# A Nanobody at the W45 and D46 Surface

Begin with W45, a broad tryptophan side chain in a loop of the target, with the acidic D46 right beside it. How should a binder treat a greasy aromatic ring and a negative charge that sit shoulder to shoulder? That question runs through everything below.

The target is a leucine-rich repeat domain-containing protein from Collinsella sp. An271, possibly one domain of it. The binder is a nanobody, whose three loops, CDR1 to CDR3, do most of the touching. Nothing here was measured: the complexes are computed models, and each swap is judged by how the modelled interface rates.

Target sequence: MHPASSITSLDLSGCPALVSLDCSGNLIESLDLSGLPALERLDCWDNLIESLDVSACPSLWQLYCQGNRIADLTALREWLAQDGRLGAVEPQLAGEGEIEI

Starting nanobody: DVQLVESGGGLVQAGGSLRVSCAASGRIRRIAAFGWFRQAPGKEREFVAAIYRLVDTIYYADSVKGRFTISRDSAKNTVYLQMNSLKPEDTAVYYCAALRTYDIDRIPLEGEYNYWGQGTQVTVSS

Folding the sequences together gives this model.
């Protein structure tokens, strides 16, 4: 893959043992984590994600998802506030961030 | 695949001010943070300041706090270091560096930076 450009989606259904995922700096609009019970670290910052559900990832302790378009951060803020959690879920692009391609 | 070019160095009198710039090009969206380092003649390269993209995290070395300000202009993909109240001991080659990973709880170590510029000379005369 020669990504000046960028991945718009990821199919993670074949990766149940995945421990670490870095898909940051792409054009991903949604990210389905339901098949990743072993995931510990997720970097998905600077994409176009509009909602992100990490409840399927009980081993997750590091999450960087800032610079997306996630409108409802309630669950992610509660997740980050737990002991032993590291990362950032803010700021988000309130729909005014432009994609530079 | 990221290129960093510093500019704005020069000769300045002690007590003066100078701004150096770092123009970044290439795959900028993969960069988590930018840093400034400096190397005086005969000394090891040392950390000066760092600024993260997308979050409000900034770090300074103790020796420059209150005198230097790091900032960035995302529209121009440029990072700045405003240096005020300059002293002869600030004389060095100033390097811009870029880091692909977030760790906002600590100052990133020099060895963690993925990309480096060629440097710009700053000379402070007494």
């Amino acid at each position: 893959m020669h990504p000046a450009s960028s991945i718009t989606s990821l199919d993670l259904s074949g990766c149940p043992a995945l421990v670490s995922l870095d898909c940051s700096g792409n054009l991903i609009e949604s990210l389905d984590l339901s098949g990743l019970p072993a995931l510990e670290r997720l970097d998905c910052w600077d994409n176009l994600i509009e909602s992100l559900d990490v409840s399927a990832c009980p081993s997750l302790w590091q999450l960087y998802c800032q610079g997306n378009r996630i409108a409802d951060l309630t669950a992610l803020r509660e997740w980050l506030a737990q002991d032993g959690r590291l990362g950032a879920v803010e700021p988000q692009l309130a729909g005014e961030g432009e994609i530079e391609i | 695949d990221v290129q960093l070019v510093e500019s704005g160095g020069g000769l300045v009198q002690a007590g003066g001010s100078l701004r150096v710039s770092c123009a970044a090009s290439g795959r900028i969206r993969r960069i988590a943070a930018f840093g400034w380092f400096r190397q005086a003649p005969g000394k090891e390269r040392e950390f000066v300041a760092a600024i993260y993209r997308l979050v409000d995290t900034i770090y300074y070395a103790d020796s420059v706090k209150g005198r230097f300000t790091i900032s960035r202009d995302s529209a121009k993909n440029t990072v700045y270091l405003q240096m005020n109240s300059l002293k002869p001991e600030d004389t060095a080659v100033y390097y811009c560096a870029a880091l692909r990973t977030y760790d906002i709880d600590r100052i990133p170590l020099e060895g963690e930076y993925n990309y480096w510029g060629q440097g710009t000379q700053v000379t402070v005369s007494s």

Residues are numbered sequentially along each chain, not by an antibody scheme. In the starting model, the binder's R29 and R53 both form salt bridges with the target's D46. L54 and V55 in CDR2 lie over Q66, and Y102 in CDR3 rests against W45, Y64 and Q66. In each round, swaps are made to the best design so far, the parent sequence.

## The arginines around D46

What happens if R27Y in CDR1 and R53G in CDR2 go in together? The pair is predicted to diminish binding by a wide margin, so the parent sequence stays as it is. R27 has no steady contact with the target, but R53 holds a salt bridge to D46. Glycine has no side chain to carry a charge, so losing that bridge is a likely part of the trouble. The model no longer places the variant reliably, and the two swaps cannot be separated.

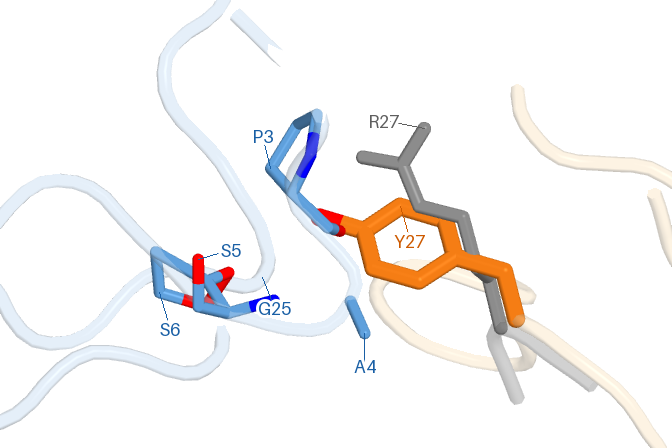
R27Y laid onto the earlier design's pose, near target residues P3, A4, S5, S6 and G25; the old side chain is gray, the new one orange and the target blue. In every panel, a dashed line is a polar contact in that particular model; the discussion ignores those that don't recur across predictions.

Now leave R53 alone and trim elsewhere: R29T and R30S in CDR1, with Y102V in CDR3. Can smaller side chains do the work? The calculation strongly disfavors the trio, and none of it is kept. R29 lies against G25 and D46, bonds through its side chain to the backbone of N26 and D46, and pairs with D46's charge. R30 reaches the backbone of S24, and Y102 covers W45, Y64 and Q66. Threonine is neutral and short, so it cannot replace R29's charge pairing, which probably contributes to the loss. With no trustworthy placement for the variant, the shares of the three swaps stay unknown.

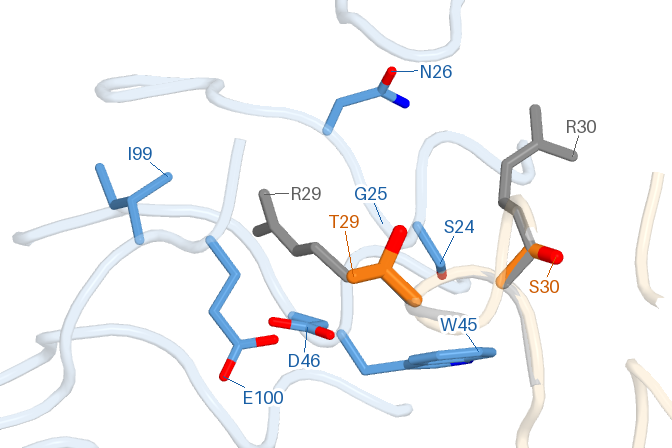
R29T and R30S laid onto the earlier design's pose, near target residues S24, G25, N26, W45, D46, I99 and E100.

## CDR3 over W45 and Y64

Suppose R30 loses its side chain altogether, as R30G, while Y102 becomes a flexible, greasy methionine, Y102M. Is that better or worse than the parent sequence? Predicted binding is stronger, and both swaps are carried forward. The R30 side chain gives up its bond to the backbone of S24, but G30 now makes a hydrogen bond to D46 through its own backbone. M102 keeps W45 and Y64 while dropping Q66 and the hydrogen bond there. Methionine is nonpolar, which plausibly suits the W45 side of the site. Nearby, R29 also gains contact with N26. The gain belongs to the pair, since neither swap was tried alone.

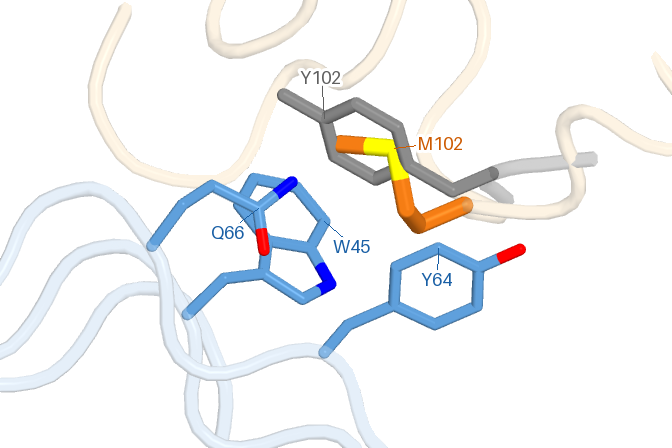
Y102M near target residues W45, Y64 and Q66.

If methionine can sit at 102, can the shorter valine? And can histidine stand in for R29? The round combines R29H with M102V, and the result is far inferior by the score; both are dropped. In the parent sequence R29 touches G25, N26, L27 and D46, with its salt bridge and backbone bonds in place, and M102 covers W45 and Y64. Histidine is shorter than arginine and often uncharged, so a weaker hold on D46 is a reasonable inference. The model gives no dependable arrangement from which to read the new contacts.

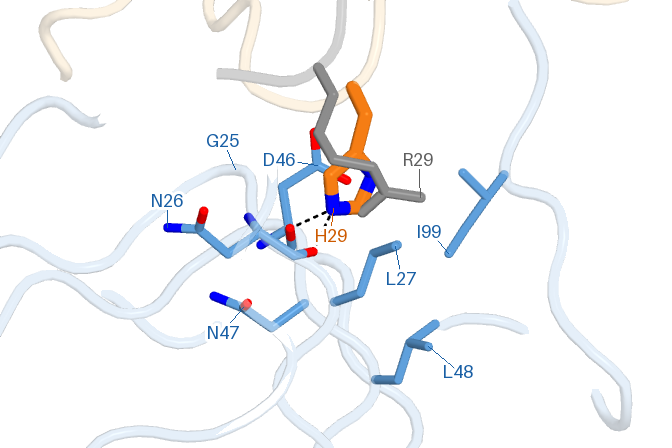
R29H near target residues G25, N26, L27, D46, N47, L48 and I99.

Next, three swaps around W45: I31V and A32R in CDR1, and M102S in CDR3. Does the tryptophan welcome a positive charge on one side and a small polar group on the other? The predicted effect is strongly negative, and the parent sequence stands. I31 only grazes W45, while A32 and M102 both rest against it, M102 reaching Y64 as well. Serine is too small and polar to replace methionine's greasy contact, which may explain part of the drop. The placement is lost, so the round does not say which swap matters most.

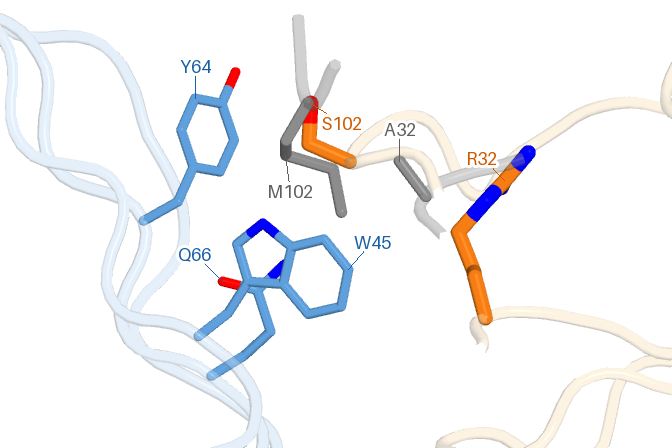
M102S and A32R near target residues W45, Y64 and Q66.

What about residues that merely brush the target? V55M lengthens a CDR2 side chain, and R100Y turns a CDR3 arginine into an aromatic. Together they are predicted to diminish binding greatly, and neither is kept. V55 has light contact with Q66 and A88, and R100 has light contact with W45. Such slender contacts do not account for so large a fall, in which the model loses its grip on the whole arrangement.

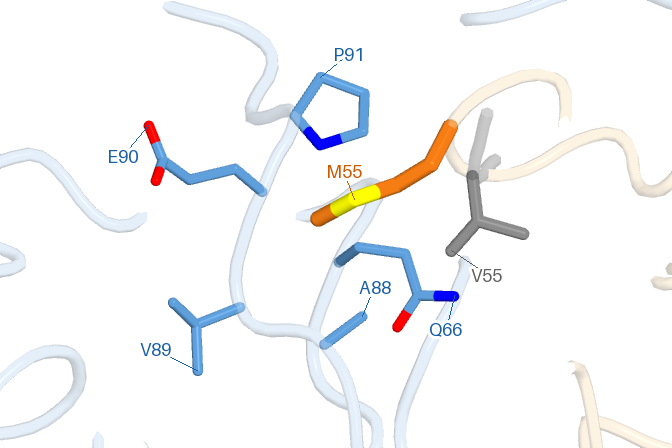
V55M laid onto the earlier design's pose, near target residues Q66, A88, V89, E90 and P91.

## The CDR1 turn beside D46

How much can one methyl group matter? G30A adds one in CDR1, and I104V removes one carbon in CDR3. The calculation disfavors this modest-looking pair heavily, and the parent sequence is unchanged. G30 offers its backbone to D46, and I104 lies against Y64. Both replacements are nonpolar and close in size to the originals, so the listed contacts do not explain the scale of the loss. The variant has no reliable pose to inspect.

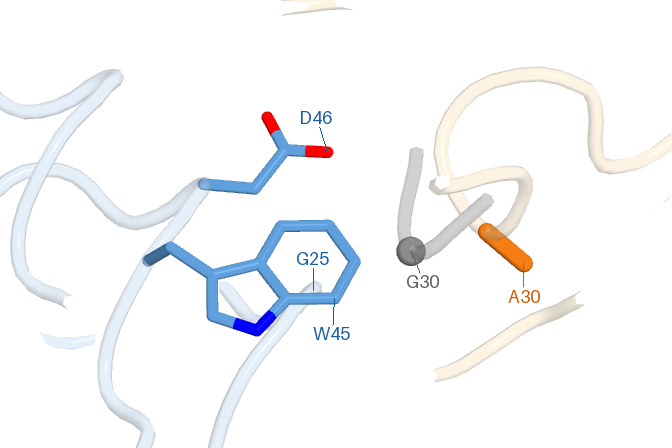
G30A laid onto the earlier design's pose, near target residues G25, W45 and D46.

Try a bulkier group at the same turn, G30V, and a small polar one next door, I31S. Does the turn accept them? Predicted binding is much weaker, and both are set aside. G30's backbone bond to D46 is the main contact at stake, since I31 only skims W45. Valine is bulkier than glycine and could hinder that close approach, though the model offers no settled complex to confirm it.

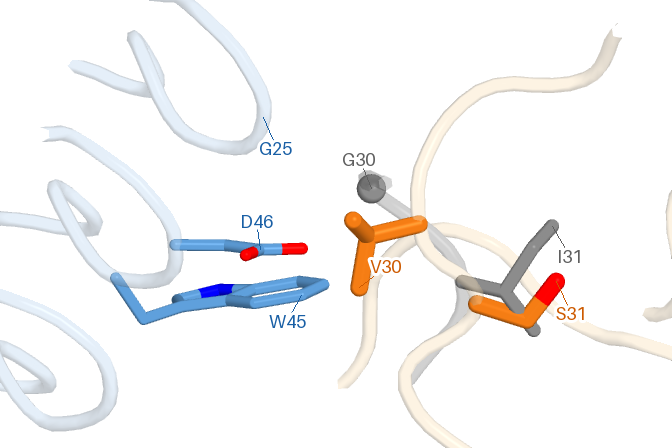
G30V and I31S laid onto the earlier design's pose, near target residues G25, W45 and D46.

## CDR2 over Q66 and G67

Is any positive charge good enough at position 29? R29K tests that in CDR1, while L54Y puts an aromatic into CDR2. The pair is inferior by the score, plainly though not drastically, and the parent sequence holds. This time the pose survives and can be read. K29 keeps the salt bridge with D46 and the same neighbors, but its side chain no longer bonds to the backbone of N26. Y54 gains P91 and a hydrogen bond to D46, while L54's backbone bond to Q66 disappears. Lysine has fewer hydrogen-bonding groups than arginine, which fits the lost bond, but Y54 may be just as responsible.

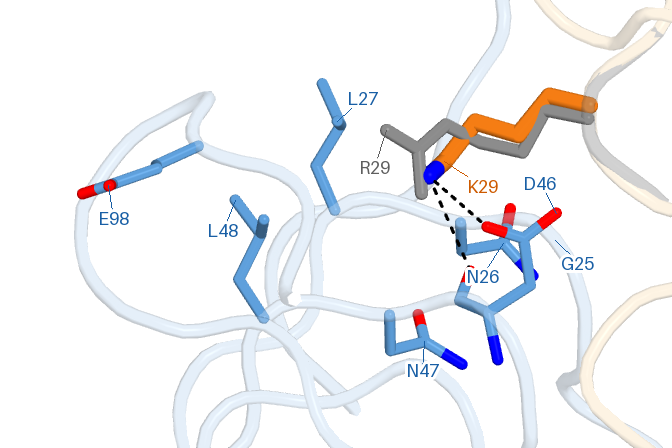
R29K near target residues G25, N26, L27, D46, N47, L48 and E98.

Can the lighter contacts near W45 be made heavier? I31W brings in a large aromatic from CDR1, and R100M a greasy chain from CDR3. The predicted effect is sharply negative, and neither swap is carried forward. Both original residues touch W45 only lightly. Tryptophan is much larger than isoleucine, so crowding is possible, but the contacts cannot settle it, and the modelled complex is no longer dependable.

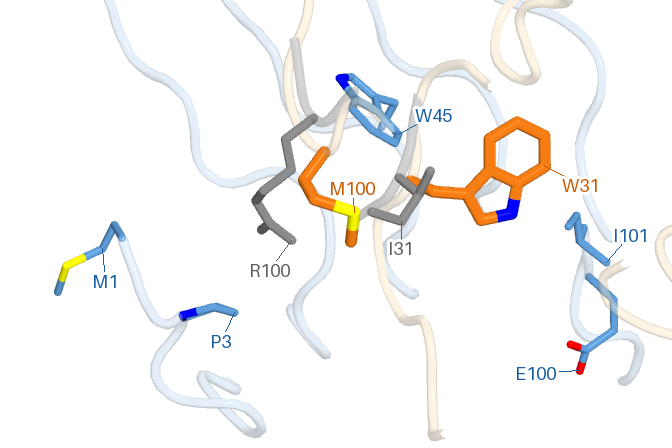
R100M and I31W laid onto the earlier design's pose, near target residues M1, P3, W45, E100 and I101.

What if the turn beside D46 carries a negative charge of its own? G30E does that, paired with D105M in CDR3. The calculation strongly disfavors the pair, leaving the parent sequence in place. G30 bonds to D46 through its backbone, and D105 lies against L86. Glutamate and D46 are both negative, so repulsion is a fair inference. D105M might also contribute, and no firm placement remains to tell them apart.

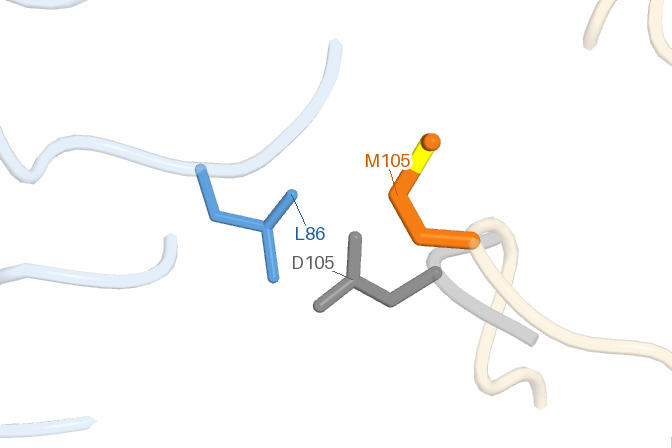
D105M laid onto the earlier design's pose, near target residue L86.

Does L54Y fare differently with R29 intact? Here it comes with D103S in CDR3. Predicted binding is again weaker by a plain margin, and both are dropped. Y54 bonds to D46 and reaches P91 and L93, but loses W45 and the backbone bond to Q66 that L54 had. S103 loses even the faint touch that D103 had on Y64. New contacts, then, do not guarantee a better rating. Tyrosine is larger and more polar than leucine, which may suit this spot less well, though the round does not isolate it.

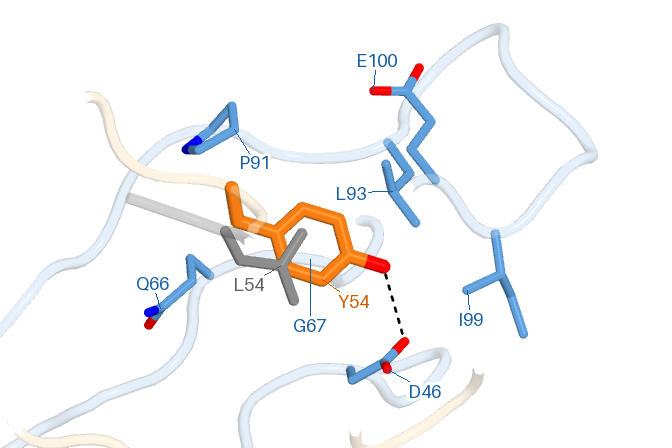
L54Y near target residues D46, Q66, G67, P91, L93, I99 and E100.

Would a cluster of aromatics serve W45 better? A32F, R100Y and D103Y supply three at once. The trio is far inferior by the score, and the parent sequence stays. A32 fits against W45, while R100 and D103 make only light contact with W45 and Y64. Phenylalanine is much bulkier than alanine, as was arginine at the same position, so limited room beside W45 is a plausible reading. The model cannot place the variant with assurance, and the other two swaps may share the blame.

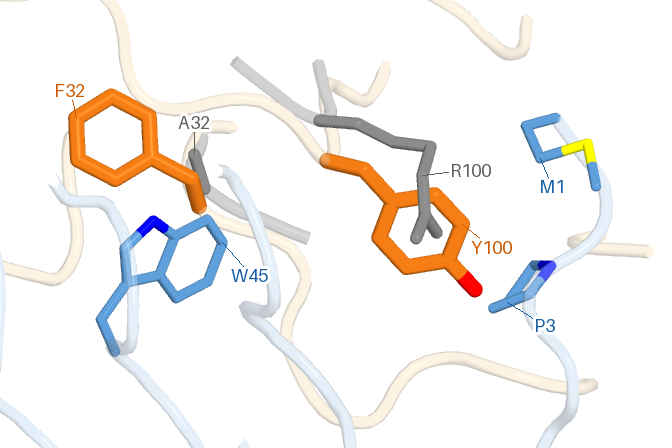
R100Y and A32F laid onto the earlier design's pose, near target residues M1, P3 and W45.

Now keep everything greasy or small: I31V in CDR1, L54I in CDR2 and L99T in CDR3. Can such quiet swaps move the result? They are predicted to boost binding, and all three join the parent sequence. V31 still only grazes W45, and position 99 has no steady contact before or after. I54 stays against D46, Q66 and G67 and gains P91, while giving up W45 and the backbone bond to Q66. Isoleucine stays nonpolar at about leucine's size, which may suit this patch, but the mixed contacts do not fully explain the gain or single out one swap.

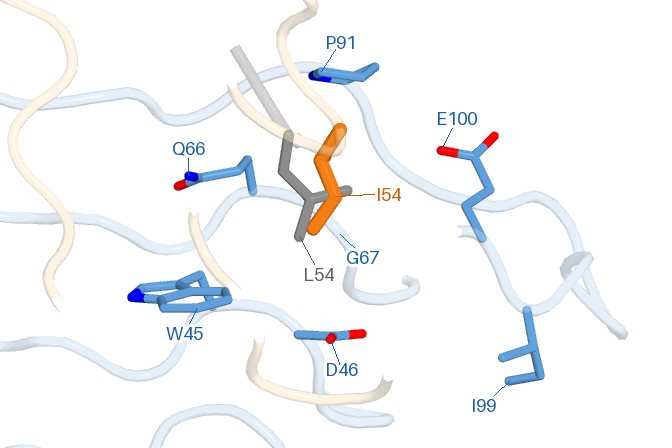
L54I near target residues W45, D46, Q66, G67, P91, I99 and E100.

## CDR3 beside Y64 and A88

F34 in CDR1 and I104 in CDR3 are both greasy. What if each is exchanged for another nonpolar residue, F34W and I104M? Predicted binding falls steeply, and neither is kept. F34 lies against I101 of the target, and I104 sits on Y64 while bonding to it through its backbone. Tryptophan is larger than phenylalanine and may not fit the same space, but the variant has no solid pose to show it.

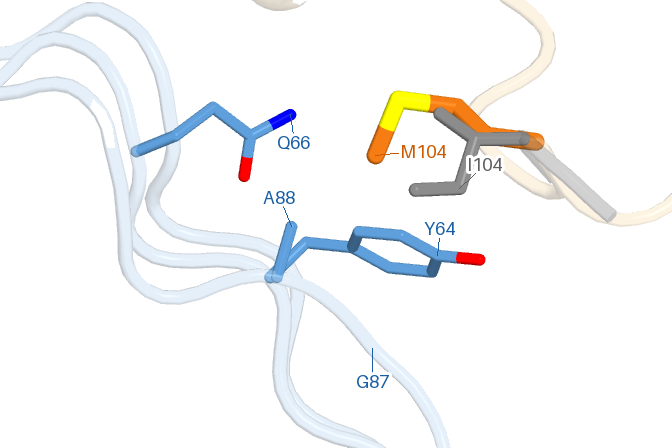
I104M laid onto the earlier design's pose, near target residues Y64, Q66, G87 and A88.

Do R100 and D103 matter, given how little they touch? R100L and D103S remove both charges from CDR3. The predicted effect is strongly negative, and the parent sequence is retained. R100 has only a light contact with W45, and D103 with Y64. These contacts are too thin to explain the loss. The charges may help within the nanobody itself, but that is only a possibility.

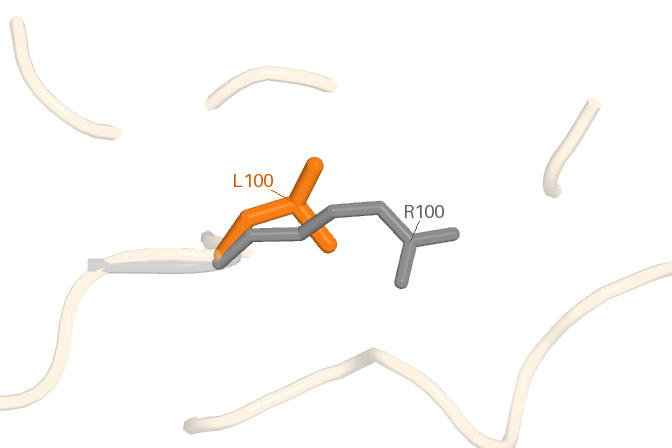
R100L laid onto the earlier design's pose, with no target residue close enough to be drawn.

Can position 104 take a charge? I104K puts a lysine there, and T57I adds a greasy side chain in CDR2. The calculation favors the pair, and both are carried forward. K104 keeps the backbone bond to Y64 and its contact with that ring, and adds A88. Lysine's long carbon chain can make such nonpolar contacts, a likely part of the benefit. Position 57 has no steady contact either way, so its share is unknown.

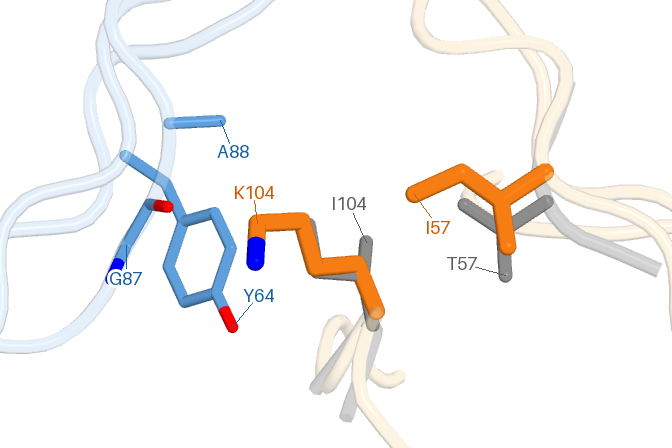
I104K and T57I near target residues Y64, G87 and A88.

## The start of CDR1

Finally for CDR1, can an aromatic replace R29 if the loop's entry changes too? The round joins R27P with R29Y. Predicted binding is far weaker, and the parent sequence is kept. R27 only skims A4 and S5, whereas R29 touches G25, N26, L27 and D46, bonds to D46's backbone and pairs with its charge. Tyrosine is neutral and cannot form that salt bridge, a probable factor, though proline may also disturb the loop. No credible arrangement emerges for the variant.

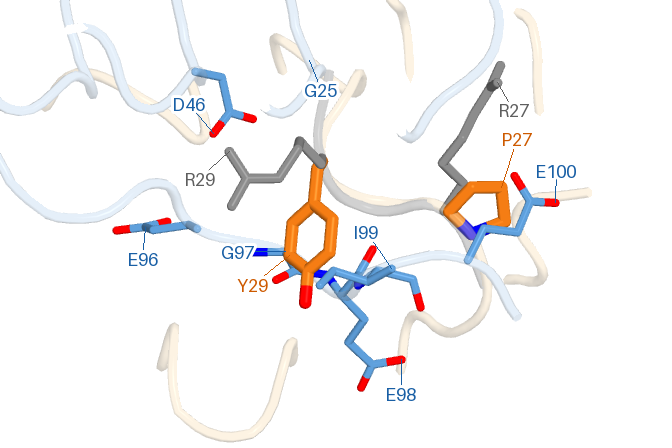
R29Y and R27P laid onto the earlier design's pose, near target residues G25, D46, E96, G97, E98, I99 and E100.

## The assembled interface

The best design overall is therefore the parent sequence as it now stands, with R30G, I31V, L54I, T57I, L99T, Y102M and I104K. It is predicted to bind far more strongly than the starting nanobody, and its modelled interface is a confident one. Whether it truly binds is unknown.

Final nanobody: DVQLVESGGGLVQAGGSLRVSCAASGRIRGVAAFGWFRQAPGKEREFVAAIYRIVDIIYYADSVKGRFTISRDSAKNTVYLQMNSLKPEDTAVYYCAATRTMDKDRIPLEGEYNYWGQGTQVTVSS

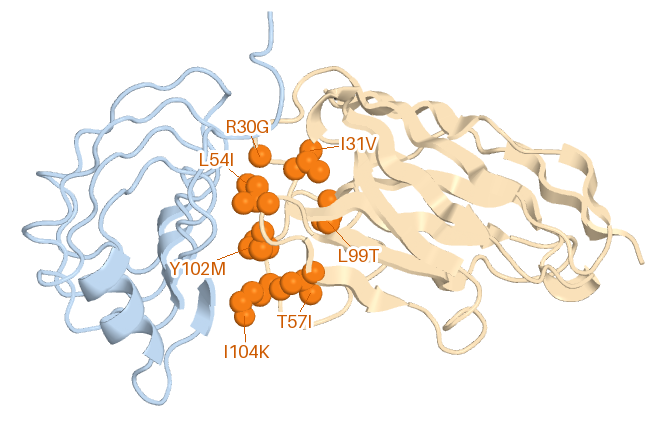
The whole final complex, with the target pale blue, the binder pale orange and the side chains that differ from the start shown as orange spheres.

## What this surface wants from a binder

The predictions favor a positive grip on D46. R29 is its center: threonine, histidine and tyrosine all came with large predicted losses, and lysine, which kept the salt bridge, came with a smaller one. Each arrived with other swaps, so the pattern is suggestive rather than proven. R53 adds a second salt bridge to D46 and, in the final model, a side-chain bond to the backbone of E96. Arginine is the safer choice at both positions.

Beside them, the predictions favor glycine at 30, where the backbone meets D46. Alanine, valine and glutamate all appeared in rounds that fared much worse. The original arginine was workable, so a side chain there is not impossible.

Around W45, they favor a small residue at 32 and a flexible, nonpolar one at 102. Arginine and phenylalanine at 32 both accompanied large losses, as did valine and serine at 102. Tyrosine at 102 worked in the starting design, but the round that brought in methionine rated higher.

Over Q66, G67 and P91, position 54 seems to want a compact, greasy side chain. Isoleucine came in with a gain, while tyrosine came in twice with a loss despite its new hydrogen bond. At 104, lysine's long chain can lie along Y64 and A88; valine and methionine there both came with heavy losses.

Finally, treat lightly touching residues with care. Every replacement of R100 tried, whether tyrosine, methionine or leucine, sat in a round with a large predicted loss, and the contacts do not say why. The predictions favor leaving it alone, and testing swaps singly wherever the cause matters.